Interviewer: The target is an ABM domain-containing protein: MSEIINLQATFIPNEGESFRVKLALDIAIEQVVEEAGCIQYEITEESNDKIVLTEQWASKEDLDAHSKGIAVQDLNESLSALLAEPVKLERS

The starting nanobody, numbered sequentially along its chain, is: EVQLVESGGGLVQPGRSLTLSCAASGFSIYIYRMGWYRQAPGKQRELVAAIYSGDTEYADSVKGRFTISRDNAKNSIYLQMNSLRPEDTALYYCAASTRYFGGDYWGQGTQVTVSS

Computed backbone of the complex, before any changes:
Amino acid sequence: MSEIINLQATFIPNEGESFRVKLALDIAIEQVVEEAGCIQYEITEESNDKIVLTEQWASKEDLDAHSKGIAVQDLNESLSALLAEPVKLERS
Amino acid sequence: EVQLVESGGGLVQPGRSLTLSCAASGFSIYIYRMGWYRQAPGKQRELVAAIYSGDTEYADSVKGRFTISRDNAKNSIYLQMNSLRPEDTALYYCAASTRYFGGDYWGQGTQVTVSS
């Protein structure tokens, strides 16, 4: 039984790295919006050295497939040295 | 605030069983990859078991003896440890990660000591 999954991901860049985090996310967004079940995948807040990505997925299965996908792998490689703390992921 | 709190550790004799619990707060474990790690003195931290979306993963050294499980309603994971050996002695940590790399959230650990 499918249920829409609403998420917010909060990225806290290292000092001076916010532009690189934003660039990595912009590249990922171009790929992810074409994935099955992606309803929303976009930056919705930028303030005080944080970036919030808002996500909607048509089902948990679609979210799980996205989580194992190449766009996320590429994003993670770009982010691994750029963040001051773990990405916080919340259901909204 | 994100928190992971482990419990259930203790001193047990070889061959006995123990159940570890990890209660999470500040996030829903439903959307996280959850795992148990352990670190023995003088050794590196190693993955013991992990669970994501029904898929489980185990270290070779614990396959067939340990079982990870998840209870979304209690926002908790568990590690059932059977047929314990002295080699299983370690500080056991609960960890949570998202699909986004940036590090894991970690608990403070619970000590398991297997000794005669």
């Amino acid at each position: 039984m499918s249920e829409i999954i609403n998420l917010q991901a909060t990225f806290i860049p290292n000092e001076g790295e916010s532009f690189r985090v934003k660039l990595a996310l912009d590249i990922a967004i171009e790929q992810v919006v074409e994935e099955a079940g992606c309803i929303q995948y976009e930056i919705t807040e930028e303030s005080n050295d944080k970036i919030v990505l808002t996500e909607q997925w048509a089902s948990k299965e679609d979210l799980d497939a996205h989580s194992k996908g190449i766009a996320v792998q590429d994003l993670n490689e770009s982010l691994s040295a750029l963040l001051a703390e773990p990405v916080k992921l919340e259901r909204s | 605030e994100v928190q992971l709190v482990e419990s259930g550790g203790g001193l047990v004799q070889p061959g006995r069983s123990l159940t570890l619990s990890c209660a999470a707060s500040g996030f829903s474990i439903y959307i996280y990859r959850m795992g148990w790690y352990r670190q023995a003195p003088g050794k590196q931290r190693e993955l013991v078991a992990a669970i994501y979306s029904g898929d489980t993963e185990y270290a070779d050294s614990v396959k067939g003896r340990f079982t990870i499980s998840r209870d979304n309603a209690k926002n908790s994971i568990y590690l059932q440890m059977n047929s314990l050996r002295p080699e299983d002695t370690a500080l056991y940590y609960c960890a949570a990660s998202t699909r986004y790399f940036g590090g894991d959230y970690w608990g403070q650990g619970t000590q398991v000591t297997v000794s005669s």

How does it sit?

Designer: In CDR1, I31 lies against the target's strands. In CDR2, Y52 and S53 hydrogen-bond to target D64 on a helix, and D55 pairs with target K68. CDR3 sets R99 and Y100 between strands and helices. These structures and outcomes are all computed, so experiments might disagree.

Interviewer: What does I31H do in CDR1?

Designer: It ranks worse than the start. Isoleucine touches target L7, L89, E90 and R91. Histidine may be too polar for the leucines, but it cannot be placed reliably.

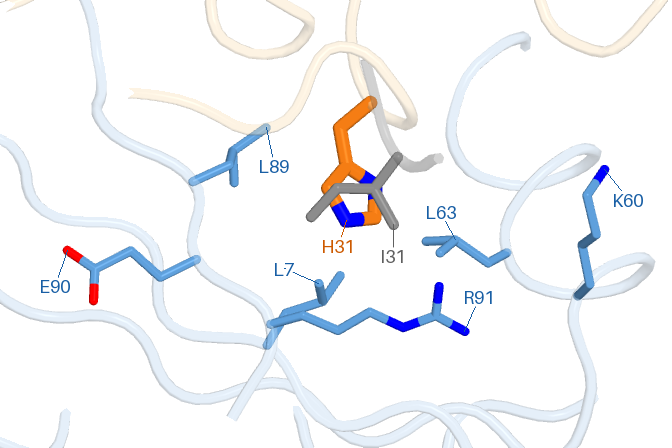
I31H near target L7, L89 and R91, with the old side chain gray, the new one orange and target residues blue. These views use one predicted model apiece and draw its polar contacts as dashes; the discussion ignores those that don't recur across predictions.

Interviewer: And I31F?

Designer: This mutant ranks better and becomes the incumbent, our running best. Phenylalanine keeps isoleucine's partners and adds target I5 and L63. The larger ring probably fills this hydrophobic patch more fully, although binder R99 loses a hydrogen bond to target H66.

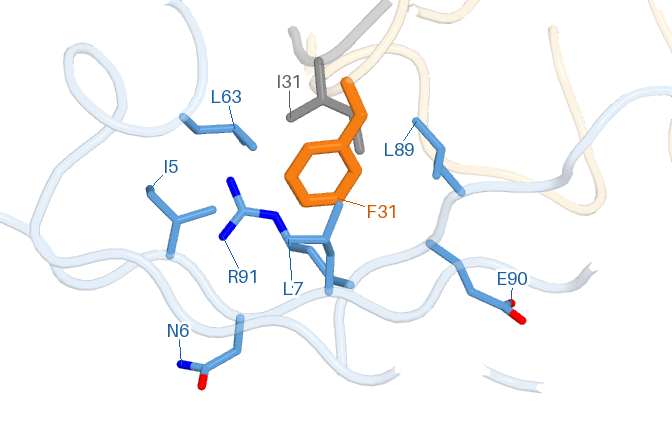
I31F among target I5, L7, L63 and L89.

Interviewer: What about Y100L with F101H, in CDR3?

Designer: The pair scores far below the incumbent. Y100 nestles among hydrophobic residues and hydrogen-bonds to target Y41 and E55, while F101 rests on target N76 and S80. Neither replacement has a dependable modelled position, and their effects cannot be separated.

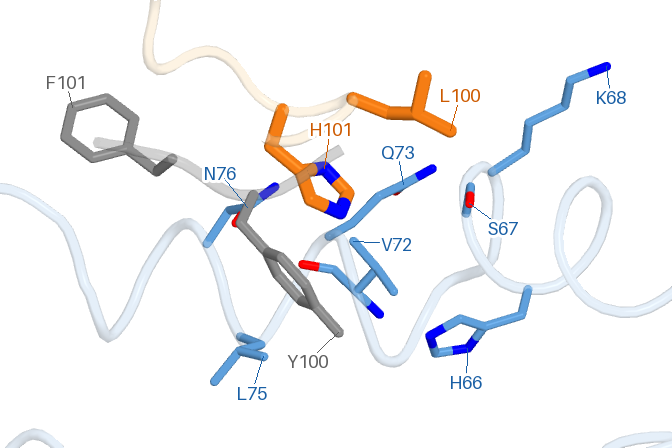
Y100L and F101H, laid onto the earlier design's pose, near target V72, L75 and N76.

Interviewer: How does R99M fare next door?

Designer: It ranks about level, so arginine stays. Methionine gives up the salt bridge to target E55 but still touches H66, S67 and V72 and keeps the backbone hydrogen bond to N76. The charge pair seems to add little overall.

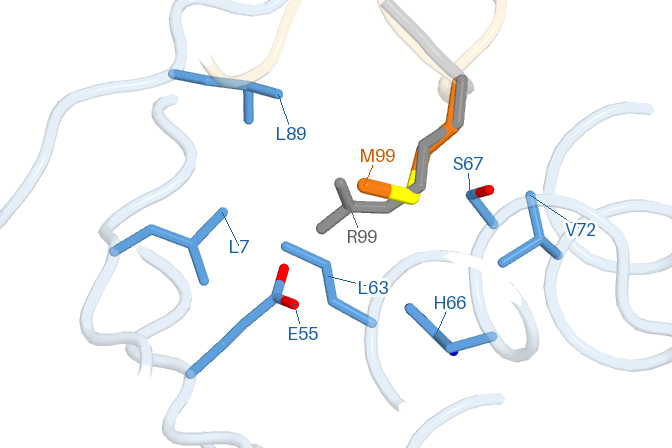
R99M beside target E55, H66, S67 and V72.

Interviewer: Back in CDR1, what about F31Y?

Designer: That substitution is predicted to impair binding. Phenylalanine's neighbours include target I5, L7 and L63, whose side chains cannot satisfy an added hydroxyl. That may be the cost, though tyrosine's placement is uncertain.

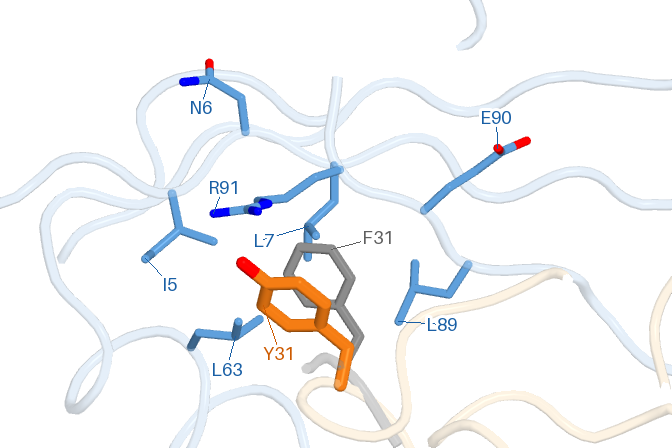
F31Y among target I5, L7, L63 and L89.

Interviewer: And the adjacent Y30N?

Designer: It scores below the incumbent. Tyrosine lies against target I5, K60 and R91. The shorter asparagine may lose that packing, but its position is too unclear to say.

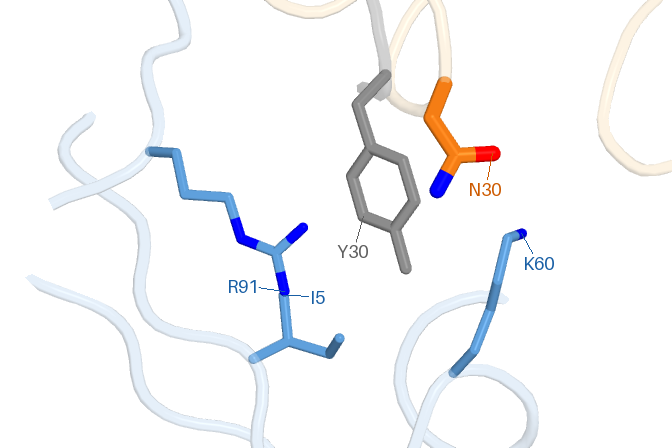
Y30N near target I5, K60 and R91.

Interviewer: What about Y30E?

Designer: The ranking hardly moves, and tyrosine remains. Glutamate trades the ring's packing for a salt bridge with target R91. With several other contacts also shifting, gains and losses appear to cancel.

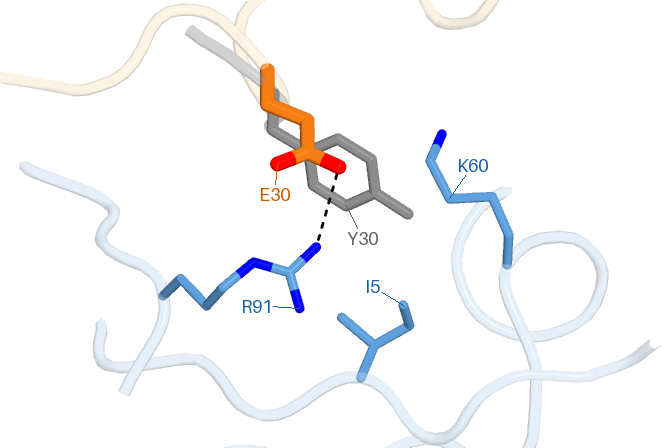
Y30E near target I5, K60 and R91.

Interviewer: What does S28E do in the same loop?

Designer: It is predicted to improve binding and is carried forward. Serine only grazes target L89 and R91, whereas the longer, negative glutamate forms a salt bridge with R91. Unlike Y30E, this adds the charge pair without removing a ring, which may explain the gain. Binder Y30 does lose target I5 and R91, and F31 exchanges target L89 for K60, while R99 regains its bond to target H66.

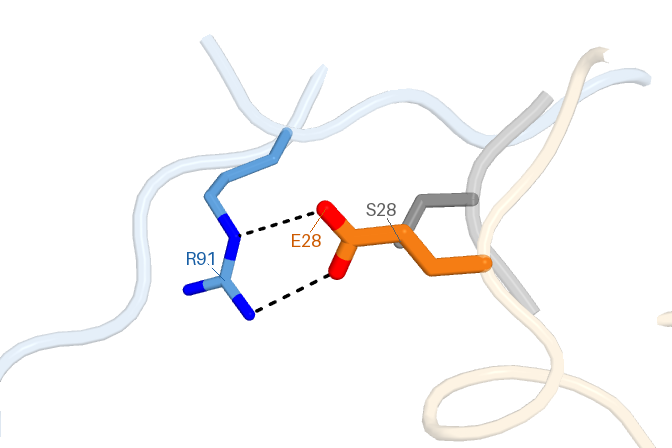
S28E beside target R91.

Interviewer: And R99M on this background?

Designer: Now it scores above the incumbent and replaces it. Methionine preserves the packing and backbone bond, dropping arginine's polar links to target E55 and H66. Binder Y100 picks up a hydrogen bond to H66. That handover, absent from the earlier R99M mutant, could account for the different outcome.

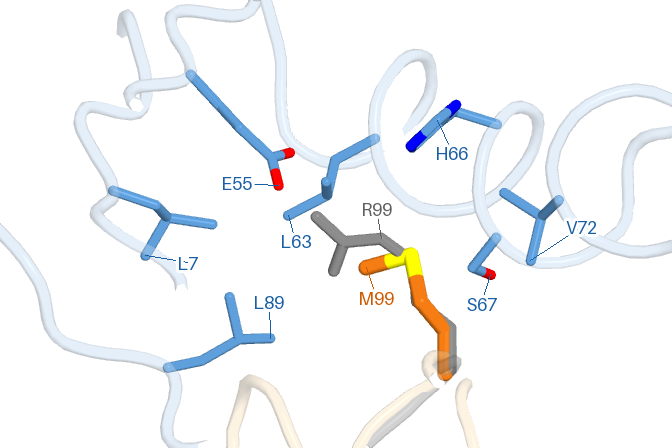
R99M beside target E55, H66, S67 and V72.

Interviewer: How does F31L compare?

Designer: It ranks worse. Leucine touches target L7, L89 and E90 but loses I5, K60, L63 and R91. Being hydrophobic apparently isn't enough without the ring's reach from strand to helix.

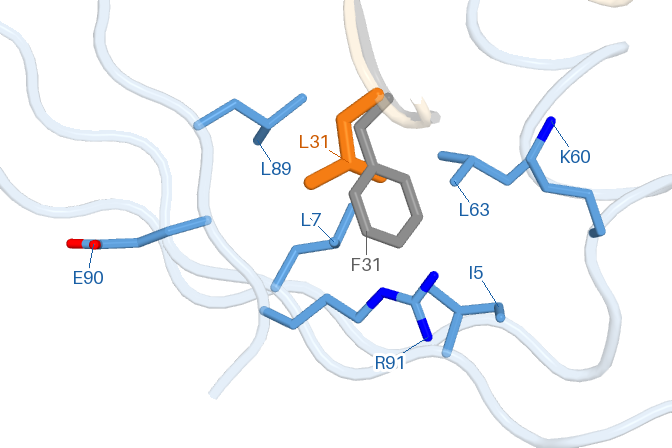
F31L among target I5, L7, K60, L63 and L89.

Interviewer: And F31M?

Designer: This one ranks far worse. Methionine contacts target L7, L89 and R91, missing I5, K60 and L63, and binder Y100 loses its bond to target H66. A flexible chain probably fills this site less well than a broad, rigid ring.

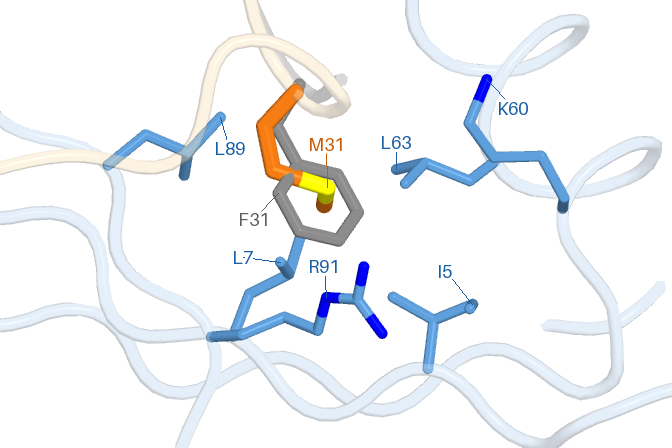
F31M among target I5, L7, L63 and R91.

Interviewer: What happens with Y100F in CDR3?

Designer: It is predicted to impair binding severely. Removing the hydroxyl eliminates hydrogen bonds to target Y41, E55 and H66. The ring also leaves target A9, F11 and V87, touching just V72 and L75, and binder M99 loses some packing. The hydroxyl seems to hold the ring in its pocket.

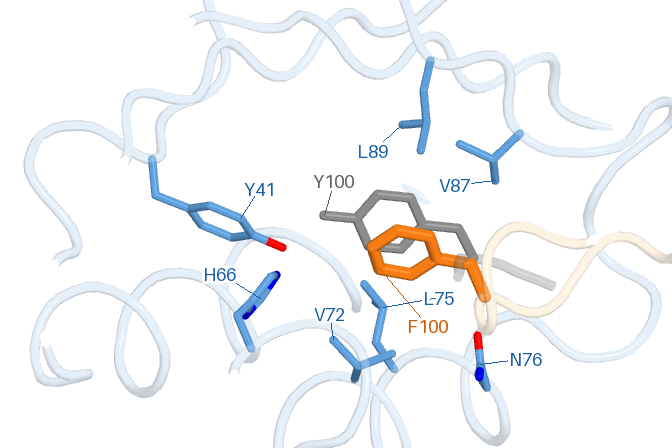
Y100F near target Y41, H66, V72 and L75.

Interviewer: Further along CDR3, what about D104K?

Designer: It ranks better and is kept. Aspartate and lysine both merely brush target P86, so the contacts don't explain it. A positive charge might suit the acidic target overall, but that is conjecture.

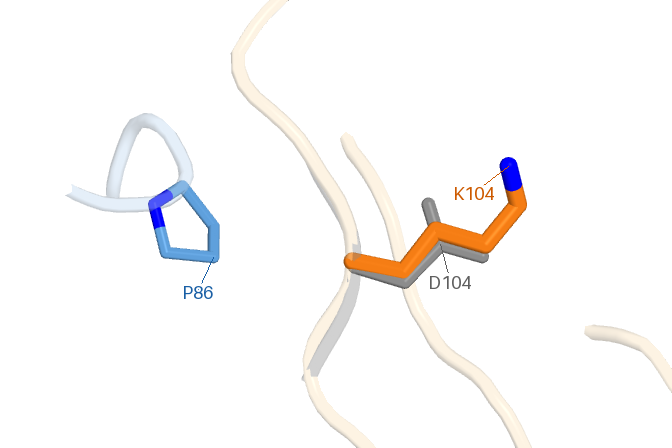
D104K near target P86.

Interviewer: And F101G together with G102S?

Designer: The double mutant scores above the incumbent and takes over. Glycine at 101 sheds the ring's packing on target N76 but retains the backbone hydrogen bond. G102 only skims target L83, E85 and P86, and serine makes no lasting contact. Binder Y100 gains packing against target E55. The loop may settle more comfortably, though neither substitution can be credited alone.

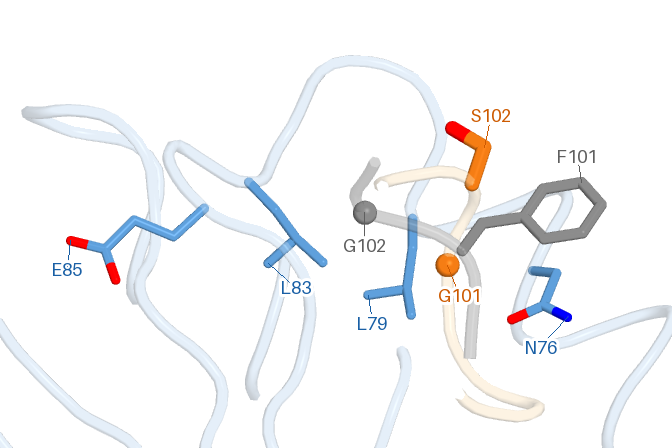
F101G and G102S near target N76, L79, L83 and E85.

Interviewer: In CDR2, what does Y52G do?

Designer: Predicted binding is essentially unchanged, so tyrosine stays. Glycine loses the hydrogen bond to target D64 and the packing on D64, S67 and K68, and binder D55 loses its salt bridge. A new bond from binder S53 to target K60 may compensate, or those contacts may contribute little.

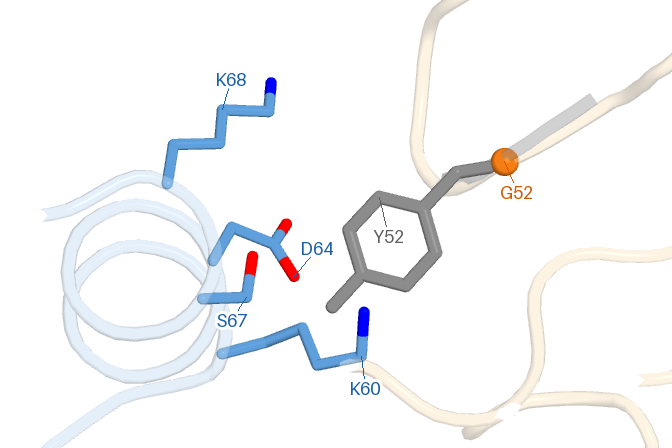
Y52G beside target K60, D64, S67 and K68.

Interviewer: What about Y100M with Y105V in CDR3?

Designer: Together they rank far worse. Methionine keeps only target F11 and L75, with none of tyrosine's hydrogen bonds. Valine loses Y105's bond to the backbone of target P86 and most of the contact there. Binder M99 also loses its bond to target N76. Y100F makes position 100 a likely contributor, but this pair doesn't isolate it.

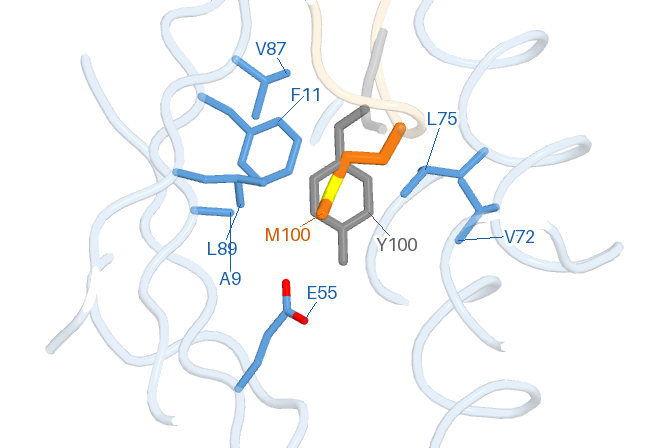
Y100M among target A9, F11, E55, L75 and V87.

Interviewer: And M99R?

Designer: Restoring arginine scores below the incumbent. It recovers the salt bridge to target E55 and the hydrogen bond to H66, but loses methionine's present contact with L63. Stripping water from the charged group may cost more than those bonds return in this background.

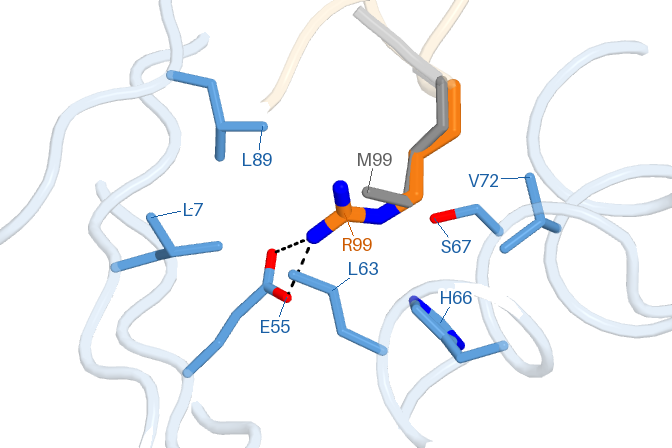
M99R beside target E55, L63, H66 and V72.

Interviewer: Which design comes out best overall?

Designer: The one carrying S28E, I31F, R99M, F101G, G102S and D104K. It ranks far better than the start, and its interface is predicted with confidence: EVQLVESGGGLVQPGRSLTLSCAASGFEIYFYRMGWYRQAPGKQRELVAAIYSGDTEYADSVKGRFTISRDNAKNSIYLQMNSLRPEDTALYYCAASTMYGSGKYWGQGTQVTVSS

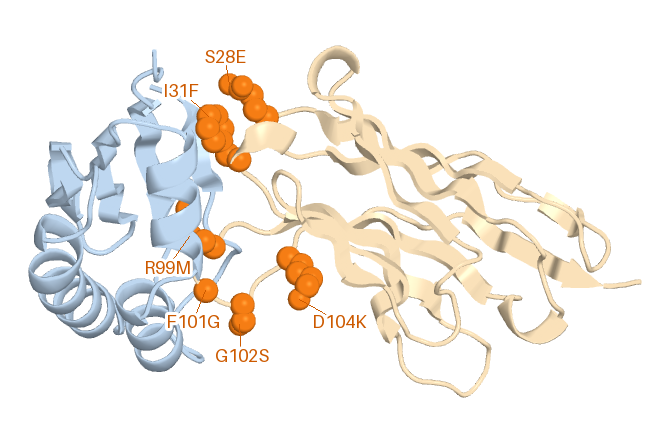
The final complex, with the target pale blue, the binder pale orange and side chains that differ from the start as orange spheres.

Interviewer: So what does this target want from a binder?

Designer: The predictions favor two aromatic anchors. Binder position 100 wants tyrosine, with its ring in the hydrophobic pocket and its hydroxyl meeting target Y41, E55 and H66. Position 31 wants phenylalanine, spanning target I5, L7 and L63.

Around them, the predictions favor glutamate at 28 facing target R91 and, with that in place, methionine at 99. The backbone at 99 and 101 holds target N76, with no ring needed at 101 when glycine there is paired with serine at 102. Lysine is preferred to aspartate at 104 for unclear reasons, and the ring at 52 appears dispensable.

The choices to avoid are removing Y100's hydroxyl, replacing F31 with a polar ring or a nonaromatic chain, and putting asparagine at 30, where tyrosine and glutamate serve about equally well.